# An antibody Fv against a Geobacter VWA-like domain

The surface that this antibody covered, on a VWA-like domain-containing protein from Geobacter sp. SVR, consisted mostly of loops. They presented a mixture of hydrophobic side chains, charged groups and glycines with accessible backbone.

Target sequence: MREHRRFGHDTPGIRKRKRLNLLVGVDVSDSTNIVAVREAFAAELMQVARGRDAAITVLYANSRIQHIESFKGSAGVVQRYDGGGFTDLRPVFDYARTMHPLPAAVIYLTDGIGPAPEQMEFPTLWVLTVEGGKPVPWGLELRLDV

Starting Fv: VH: EVQLQESGPSLVKPSQTLSLTCSVTGDSIIRGIWSWIRKFPGNKLEYMGYIRGKRRIYYHPSLKSRISITRDTSKNQYYLQLNSVTTEDTATYYCARFPPGYWGQGTSVTVSS VL: DIVLTQSPATLSVTPGDSVSLSCRASQSVGAMLHWYQQKSHESPRLLIKYATTSISGIPSRFSGSGSGTDFTLSINSVETEDFGMYFCQQFTDNSSTFGGGTKLEIK

Structure prediction before any mutation:
């Protein structure tokens, strides 16, 4: 016979599972607007979130954030948006600082051409296009093979 | 160090095509945004357009019908073609790179009969 | 197109004066704005990138401030080699454009 403490009718463990809060940046400045690239990115994102109750916020950005989408769970379809122009990678990280809760990680699909923060407190995965390069020495990189 | 150098004719007749080459040394043109910019008499600068990656191109709307920007990665060069020129196209033409800080020396082009 | 309006068109100063040059954008460009100096018969020289970022090899008397629509290039204690044209340039999702320039000349 199990006992539940009366004061513990807010029983720990019920609804205690922490949601993985991910911020995803998608560079829409042209180099990343290819179906095969977006599909490869979506597959890698699913691997990062595998086995987790994830909340995924996607920021589509060139020189500014153009569009924001939110998904629950590990599966999301990264939409294709017409973009262009120049890239500023910093607004995505500025957005991360405003999130409640703060993101556990930032995952950024880009070719890496643009200014980025000199330092970053959020764990970051740079998902680079084939011809791309990491814009900064910090963070981890994953190069797409498409 | 990255260096850019424009080359091409200094005189072009009205209605002809202006063709310029930017030769790049010190880095590969595969990465970056490679621009053409011109300065008119009177010190007015116009951003003409860019090529980025394989075929990602921007053209200023006023030039869209007559401009072409292309590249040859094996020669590490990129090109400007401007069709149907008039005397209003007389300017100094620059190639430049984004991220910023690298410009060619410029080439003066006169359109005159 | 995003219009960049530079003012004043001409600024006459004595060496040693401190000056501020204005660039105003018709809509927000965030921090995607650069400042150039151009002397006669030369290509533009980058002074400040991304509104406020210093460039190696540029004298510390040059500094940039602002974001969004209003930007300032400051020159503390102008030197004789500083006379010439100054341009702002923006890079955004709408294209790239230049301001009309400010001529800095000796009084």
């Amino acid at each position: 016979m199990r006992e539940h403490r009366r004061f513990g009718h807010d029983t720990p463990g019920i609804r205690k599972r922490k949601r993985l809060n991910l911020l995803v940046g998608v560079d829409v400045s042209d180099s990343t607007n290819i179906v095969a690239v977006r599909e490869a990115f979506a597959a890698e994102l699913m691997q990062v979130a595998r086995g987790r109750d994830a909340a995924i916020t996607v920021l589509y950005a060139n020189s500014r954030i153009q569009h924001i989408e939110s998904f629950k769970g590990s599966a999301g379809v990264v939409q294709r948006y017409d973009g262009g122009g120049f890239t500023d990678l910093r607004p995505v990280f500025d957005y991360a600082r405003t999130m409640h809760p703060l993101p556990a990680a930032v995952i950024y699909l880009t070719d890496g051409i643009g200014p980025a923060p000199e330092q970053m407190e959020f764990p970051t995965l740079w998902v680079l296009t084939v011809e791309g390069g990491k814009p900064v020495p910090w963070g981890l990189e994953l190069r797409l093979d498409v | 160090e990255v260096q850019l150098q424009e080359s091409g004719p200094s005189l072009v007749k009205p209605s002809q095509t202006l063709s310029l080459t930017c030769s790049v040394t010190g880095d590969s043109i595969i990465r970056g945004i490679w621009s053409w910019i011109r300065k008119f008499p009177g010190n007015k600068l116009e951003y003409m357009g860019y090529i980025r990656g394989k075929r990602r191109i921007y053209y200023h709307p006023s030039l869209k019908s007559r401009i072409s920007i292309t590249r040859d990665t094996s020669k590490n060069q990129y090109y400007l073609q401007l069709n149907s020129v008039t005397t209003e196209d007389t300017a100094t033409y620059y190639c430049a790179r984004f991220p910023p800080g690298y410009w060619g020396q410029g080439t003066s082009v006169t359109v005159s009969s | 197109d995003i219009v960049l309006t530079q003012s004043p068109a001409t600024l006459s100063v004595t060496p040693g004066d401190s000056v501020s040059l204005s660039c105003r954008a018709s809509q927000s460009v965030g921090a995607m704005l650069h400042w150039y100096q151009q002397k006669s018969h030369e290509s533009p020289r980058l002074l400040i990138k991304y509104a406020t970022t210093s460039i190696s090899g540029i004298p510390s008397r040059f500094s940039g401030s602002g974001s969004g629509t209003d930007f300032t290039l400051s020159i503390n204690s102008v030197e004789t080699e500083d006379f010439g044209m100054y341009f702002c340039q923006q890079f955004t999702d709408n294209s790239s454009t230049f301001g009309g320039g400010t001529k800095l000349e000796i009084k």

All structures and changes in binding described here came from computational prediction, not measurement. Numbering runs sequentially along each chain. Antibody residues carry a VH or VL prefix, and unprefixed residues belong to the target.

In the starting model, VH I33, VH Y47, VH Y50, VL F91 and VL S96 surrounded the target's F86. VH R52 formed a salt bridge with D111, VL D93 formed another with R64, and VL M32 and VL Y50 lay against P115. Each mutant was built on and compared with the working design, meaning the best sequence up to that point.

## The heavy chain beside I113 and F86

VH G32→S, in CDR-H1, probably made no difference to predicted binding. Serine, like glycine, only grazed I113. Nearby, VH R31 exchanged its packing against E131 and G132 for a hydrogen bond to the G132 backbone, and VH R52 lost its bond to T87. The mutation was not kept.

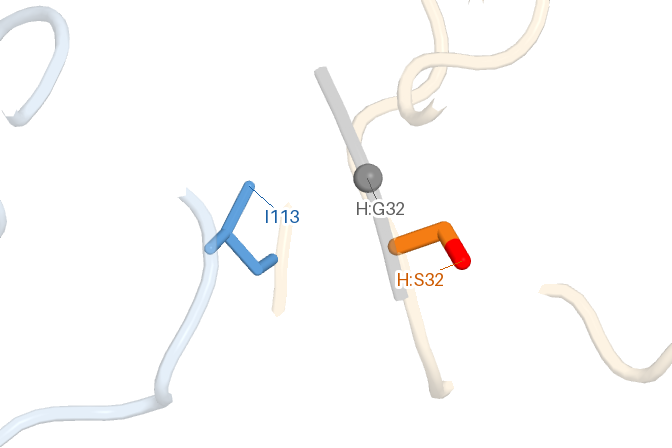
VH G32→S is shown beside I113, with the old side chain gray, the new one orange and the target blue. Only one of the repeated predictions is pictured each time, with dashes for its possible hydrogen bonds; the text counts only contacts that most of the models share.

The predicted effect of VH Y50→I, in CDR-H2, was a reduction in binding. Tyrosine had rested against F86 and hydrogen-bonded to the G85 backbone, whereas isoleucine only packed against G85. A shorter side chain with neither ring nor hydroxyl apparently filled this site less well, and tyrosine stayed.

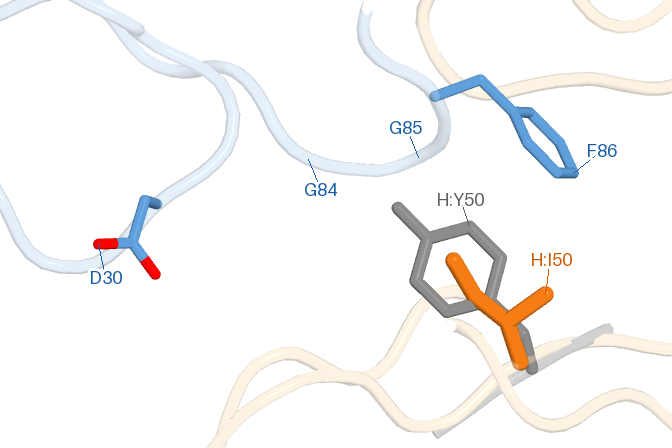
VH Y50→I is shown with D30, G84, G85 and F86.

The VH Y50→W mutation left predicted affinity about level. Tryptophan made little contact with F86 and lost the bond to G85, but VL N94 now bonded to that backbone, and the VH K54 backbone bonded to E131. Such adjustments may have compensated for the losses. The working design was unchanged.

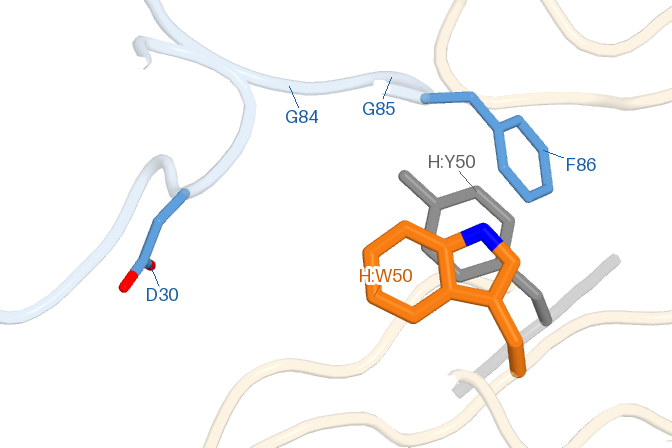
VH Y50→W is shown with D30, G84, G85 and F86.

## The P115 contact and the acidic loops

With the working design as the baseline, VL Y50→W/T92→L lowered predicted affinity. The CDR-L2 tyrosine had lain against P115, while the CDR-L3 threonine had brushed S63, R64, G85 and F86. Both replacements added bulk, but the mutant could not be placed reliably on the target, so neither could be singled out. Both were dropped.

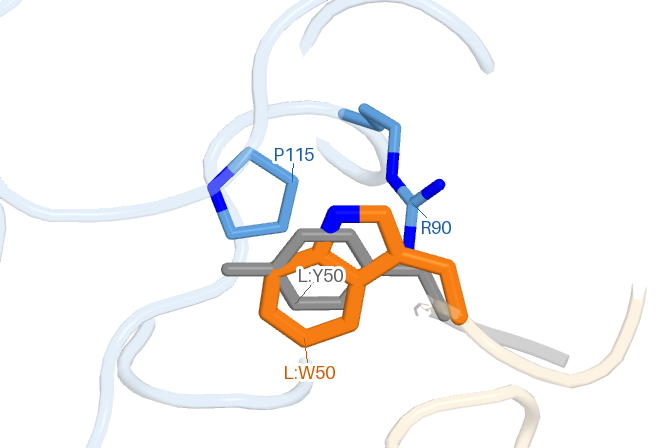
VL Y50→W is shown with R90 and P115.

VH R56→D/VL M32→I likely lost on modelled binding by a wide margin. The CDR-H2 arginine had touched D30, and the CDR-L1 methionine had touched D88 and P115. No dependable structure emerged for this rejected pair. Repulsion between the new aspartate and D30 was one possible cause, and a poor fit of the branched isoleucine was another.

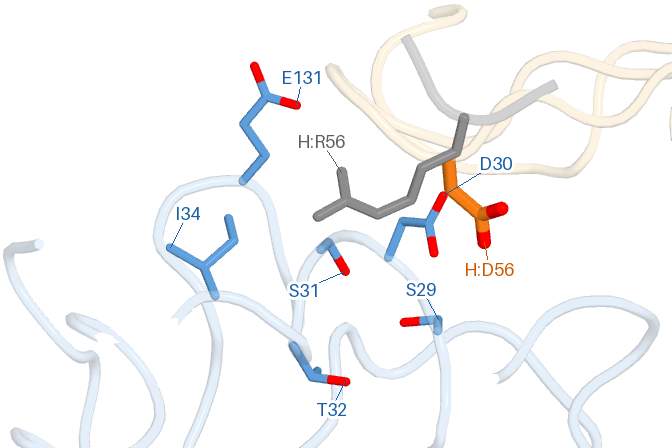
VH R56→D is shown with S29, D30, S31, T32, I34 and E131.

VL Y50→K was predicted to impair binding severely and was discarded. The complex was too uncertain to show where lysine lay. Aromatic rings stack well against proline, so losing the tyrosine's face against P115 plausibly mattered, as might bringing a positive charge near R90.

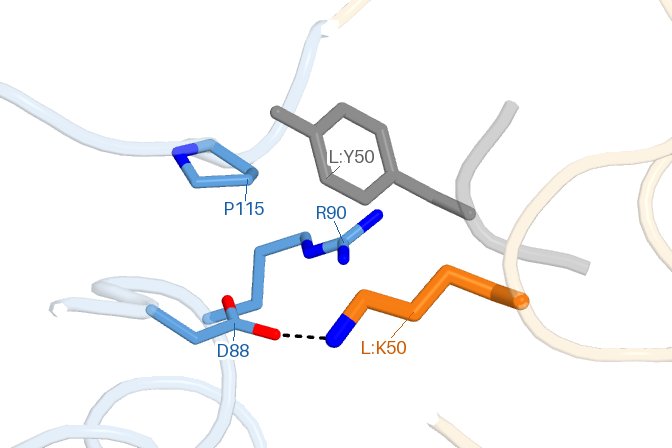
VL Y50→K is shown with D88, R90 and P115.

The computed effect of VH R31→S/R52→G on binding was neutral. VH R31 had lain along E131, G132 and G133, and VH R52 had bonded to S29, T87 and the G85 backbone while pairing with D111. Their small replacements merely skimmed I113. VH R56 took over the salt bridge to D111, which may explain why so much could be removed at so little cost. The pair was not adopted.

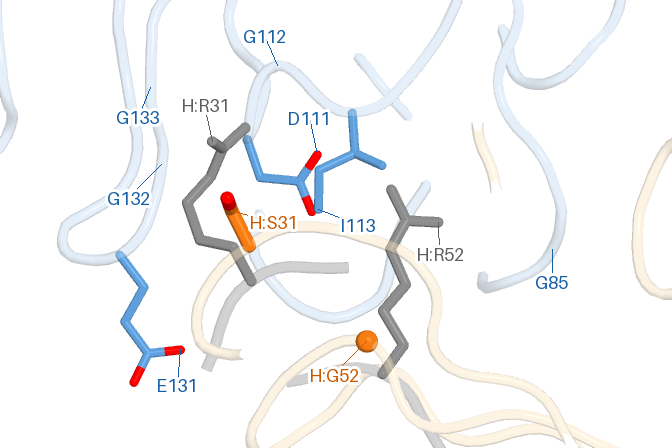
VH R31→S/R52→G is shown with G85, D111, I113 and the loop from E131 to G133.

VH I33→V/VL Y50→H greatly compromised predicted affinity. The CDR-H1 isoleucine had spanned F86 and I113, and the tyrosine had covered P115. Both replacements offered less hydrophobic surface, but without a trustworthy model their separate effects remained unknown. Neither was retained.

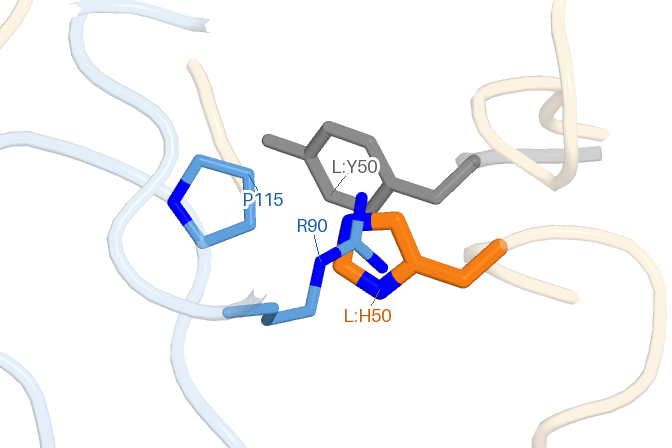
VL Y50→H is shown with R90 and P115.

## The CDR3 loops around F86

Relative to the working design, VL T92→F sharply lowered expected affinity and was set aside. Threonine had only lightly touched the loops bearing R64 and F86, and the mutant's position on the target was unresolved. The rigid ring may not have fitted: sparse contact does not guarantee spare room.

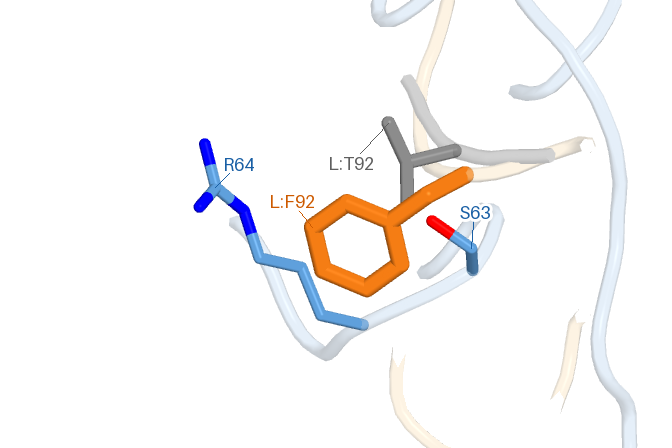
VL T92→F is shown with S63 and R64.

VH F98→W/VL T92→L likely tied on predicted binding. The CDR-H3 phenylalanine had scarcely reached I113, whereas tryptophan packed against F86, T87, I113, G114 and P115. Leucine settled against R64, which lost its hydrogen bond to the VL S28 backbone. Leucine was thus tolerated in this combination, but the added contact brought no net benefit, and the starting sequence remained the working design.

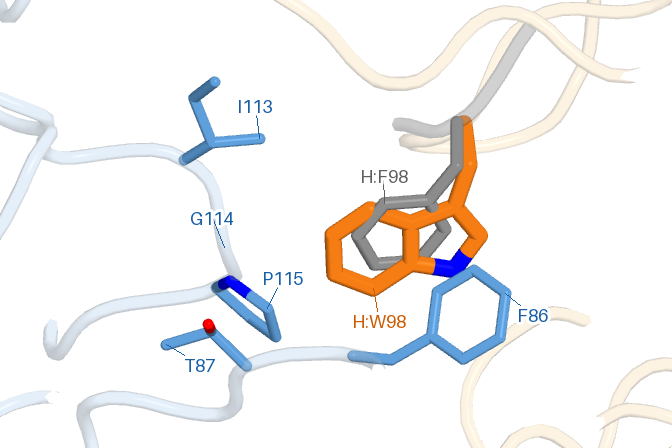
VH F98→W is shown with F86, T87, I113, G114 and P115.

VH K54→R/VL F91→T probably improved binding, according to the prediction. The CDR-H2 lysine had made no consistent contact, while arginine reached E131, an acidic partner suited to its charge. In CDR-L3, threonine maintained the contact with F86 using less bulk, and elsewhere VH R52 gained a salt bridge to D27. Either mutation or both could have been responsible, and both entered the working design.

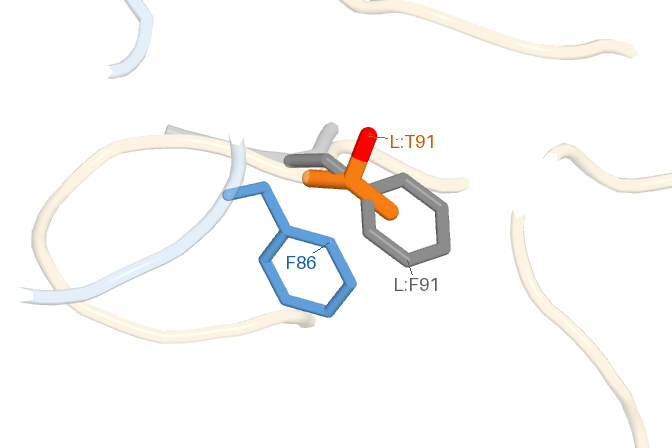
VL F91→T is shown with F86.

## The charged rim at R90, E131, R64 and D30

Judged against this new working design, the predicted effect of VL Y50→V was a reduction in binding. Valine still touched P115 and also reached R90, while VH R31 lost its packing against E131. As with lysine, the result suggested that the tyrosine ring offered a fit that was hard to replace, and it was retained.

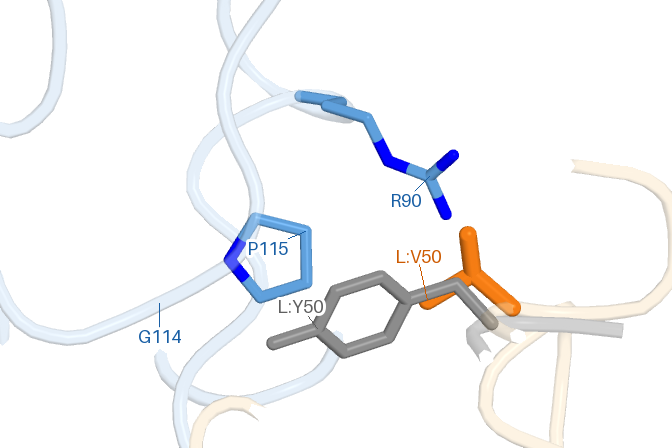
VL Y50→V is shown with R90, G114 and P115.

The VH R31→E mutation badly compromised computed affinity and was rejected. Arginine had packed along E131, G132 and G133 despite the nearby positive charge of R143. Glutamate only grazed I113 and E131, and the salt bridge from VH R52 to D27 disappeared. Since serine had been tolerated here in an earlier pair, placing a negative charge near E131 seemed a likelier cause than simply removing arginine.

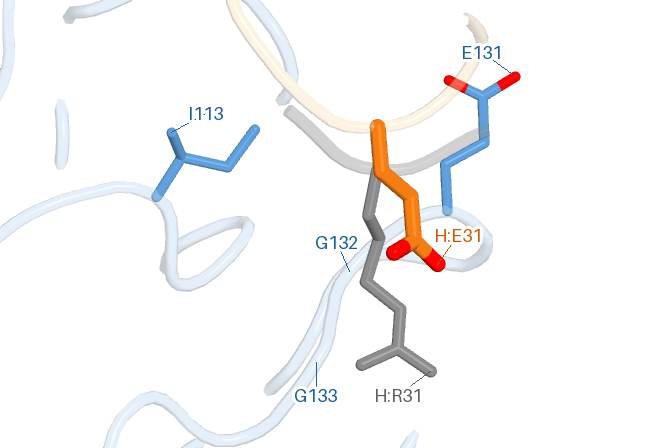
VH R31→E is shown with I113, E131, G132 and G133.

VL T92→I/D93→W took predicted affinity far below the baseline. The CDR-L3 aspartate had formed a salt bridge with R64 and hydrogen bonds to Q66 and, through its backbone, S63. Tryptophan could not supply that charge pairing, but the mutant gave no reliable structure, and isoleucine may also have contributed. Neither mutation went forward.

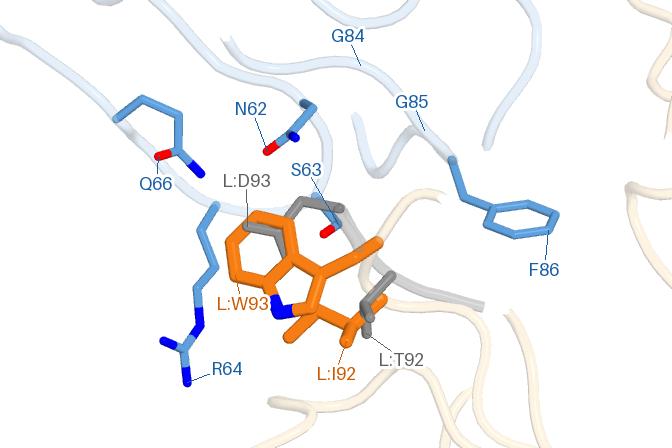
VL T92→I/D93→W is shown with N62, S63, R64, Q66 and the loop from G84 to F86.

Against the working design, VL A31→S likely won on modelled binding. The CDR-L1 alanine had hardly touched R90, whereas serine hydrogen-bonded to it. Adding a hydroxyl gave the arginine a polar partner with little extra bulk, which apparently outweighed the loss of VH R31 packing against E131. Serine was carried forward.

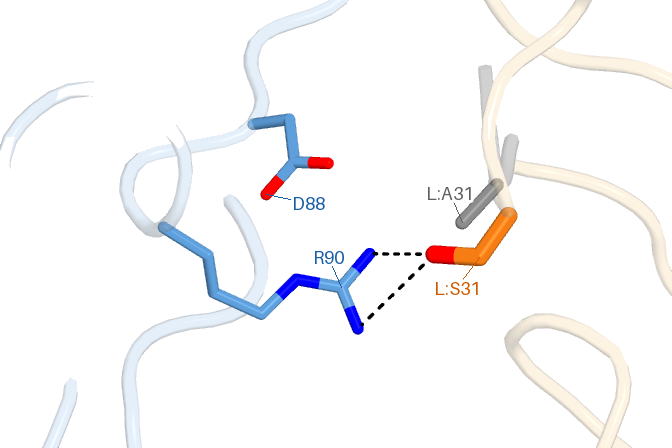
VL A31→S is shown with D88 and R90.

VH R56→S was predicted to improve binding and joined the working design. Serine kept the packing against D30 but gave up arginine's hydrogen bond to that residue's backbone. Meanwhile, VH R52 gained a bond to the I113 backbone. The local contacts did not explain the gain, although a small, neutral residue may have let CDR-H2 settle more favorably.

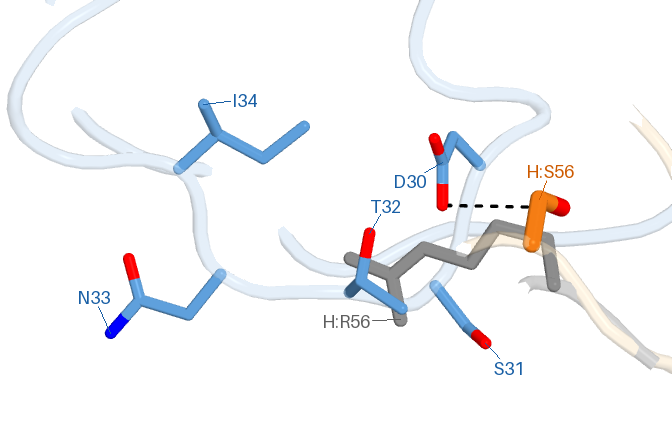
VH R56→S is shown with D30, S31, T32, N33 and I34.

The expected effect of VL N94→S on binding was neutral. This CDR-L3 asparagine had only brushed R64, and serine found no regular partner, so little seemed to be at stake locally. VH F98 also lost its packing against I113 without an evident penalty. Asparagine stayed.

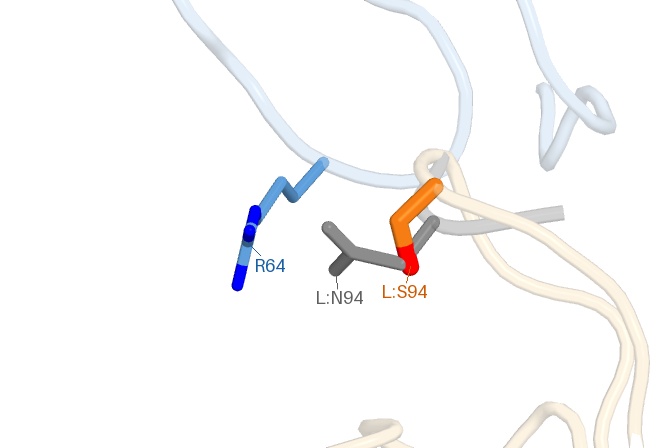
VL N94→S is shown with R64.

## The interface as a whole

The best design carried VH K54→R/R56→S and VL A31→S/F91→T. It was predicted to bind far better than the starting Fv, and its interface was modelled with moderate confidence.

Final Fv: VH: EVQLQESGPSLVKPSQTLSLTCSVTGDSIIRGIWSWIRKFPGNKLEYMGYIRGRRSIYYHPSLKSRISITRDTSKNQYYLQLNSVTTEDTATYYCARFPPGYWGQGTSVTVSS VL: DIVLTQSPATLSVTPGDSVSLSCRASQSVGSMLHWYQQKSHESPRLLIKYATTSISGIPSRFSGSGSGTDFTLSINSVETEDFGMYFCQQTTDNSSTFGGGTKLEIK

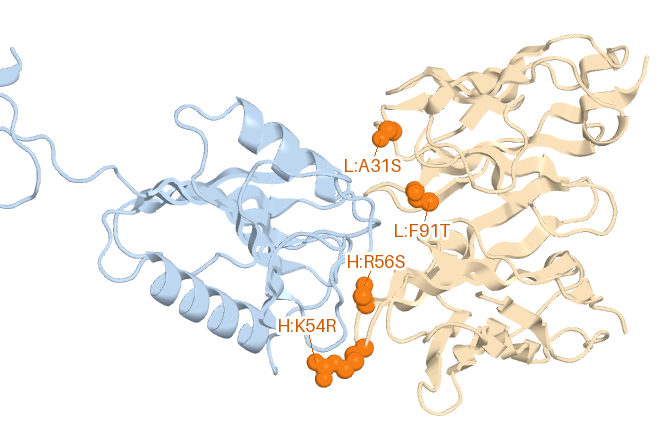
The final complex is shown with the target pale blue, the antibody pale orange and the side chains that differ from the start as orange spheres.

The predictions favored a hydrophobic center around F86 and I113, supplied by VH I33, VH Y47, VH Y50, VH F98 and VH P99. An aromatic residue suited VH position 50, where tryptophan was tolerated and isoleucine lost ground, while threonine sufficed at VL position 91. Against P115, they favored VL Y50: every mutant that replaced this tyrosine fared worse.

Around that center, they favored complementary polar groups. VH R54 and framework residue VH R71 faced E131, VL D93 engaged S63, R64 and Q66, and VL S31 bonded to R90. VH R52 paired with D27 and D111, although its removal had been tolerated in a double mutant where VH R56 could stand in. Beside D30, the small, neutral VH S56 was preferred to arginine.

The predictions argued against glutamate at VH position 31, phenylalanine at VL position 92 and, less certainly because the evidence came from paired mutations, aspartate at VH position 56 or tryptophan in place of VL D93. Overall, they favored preserving the tyrosines against F86 and P115 and refining the polar rim with modest substitutions, rather than adding large rings to gain contact.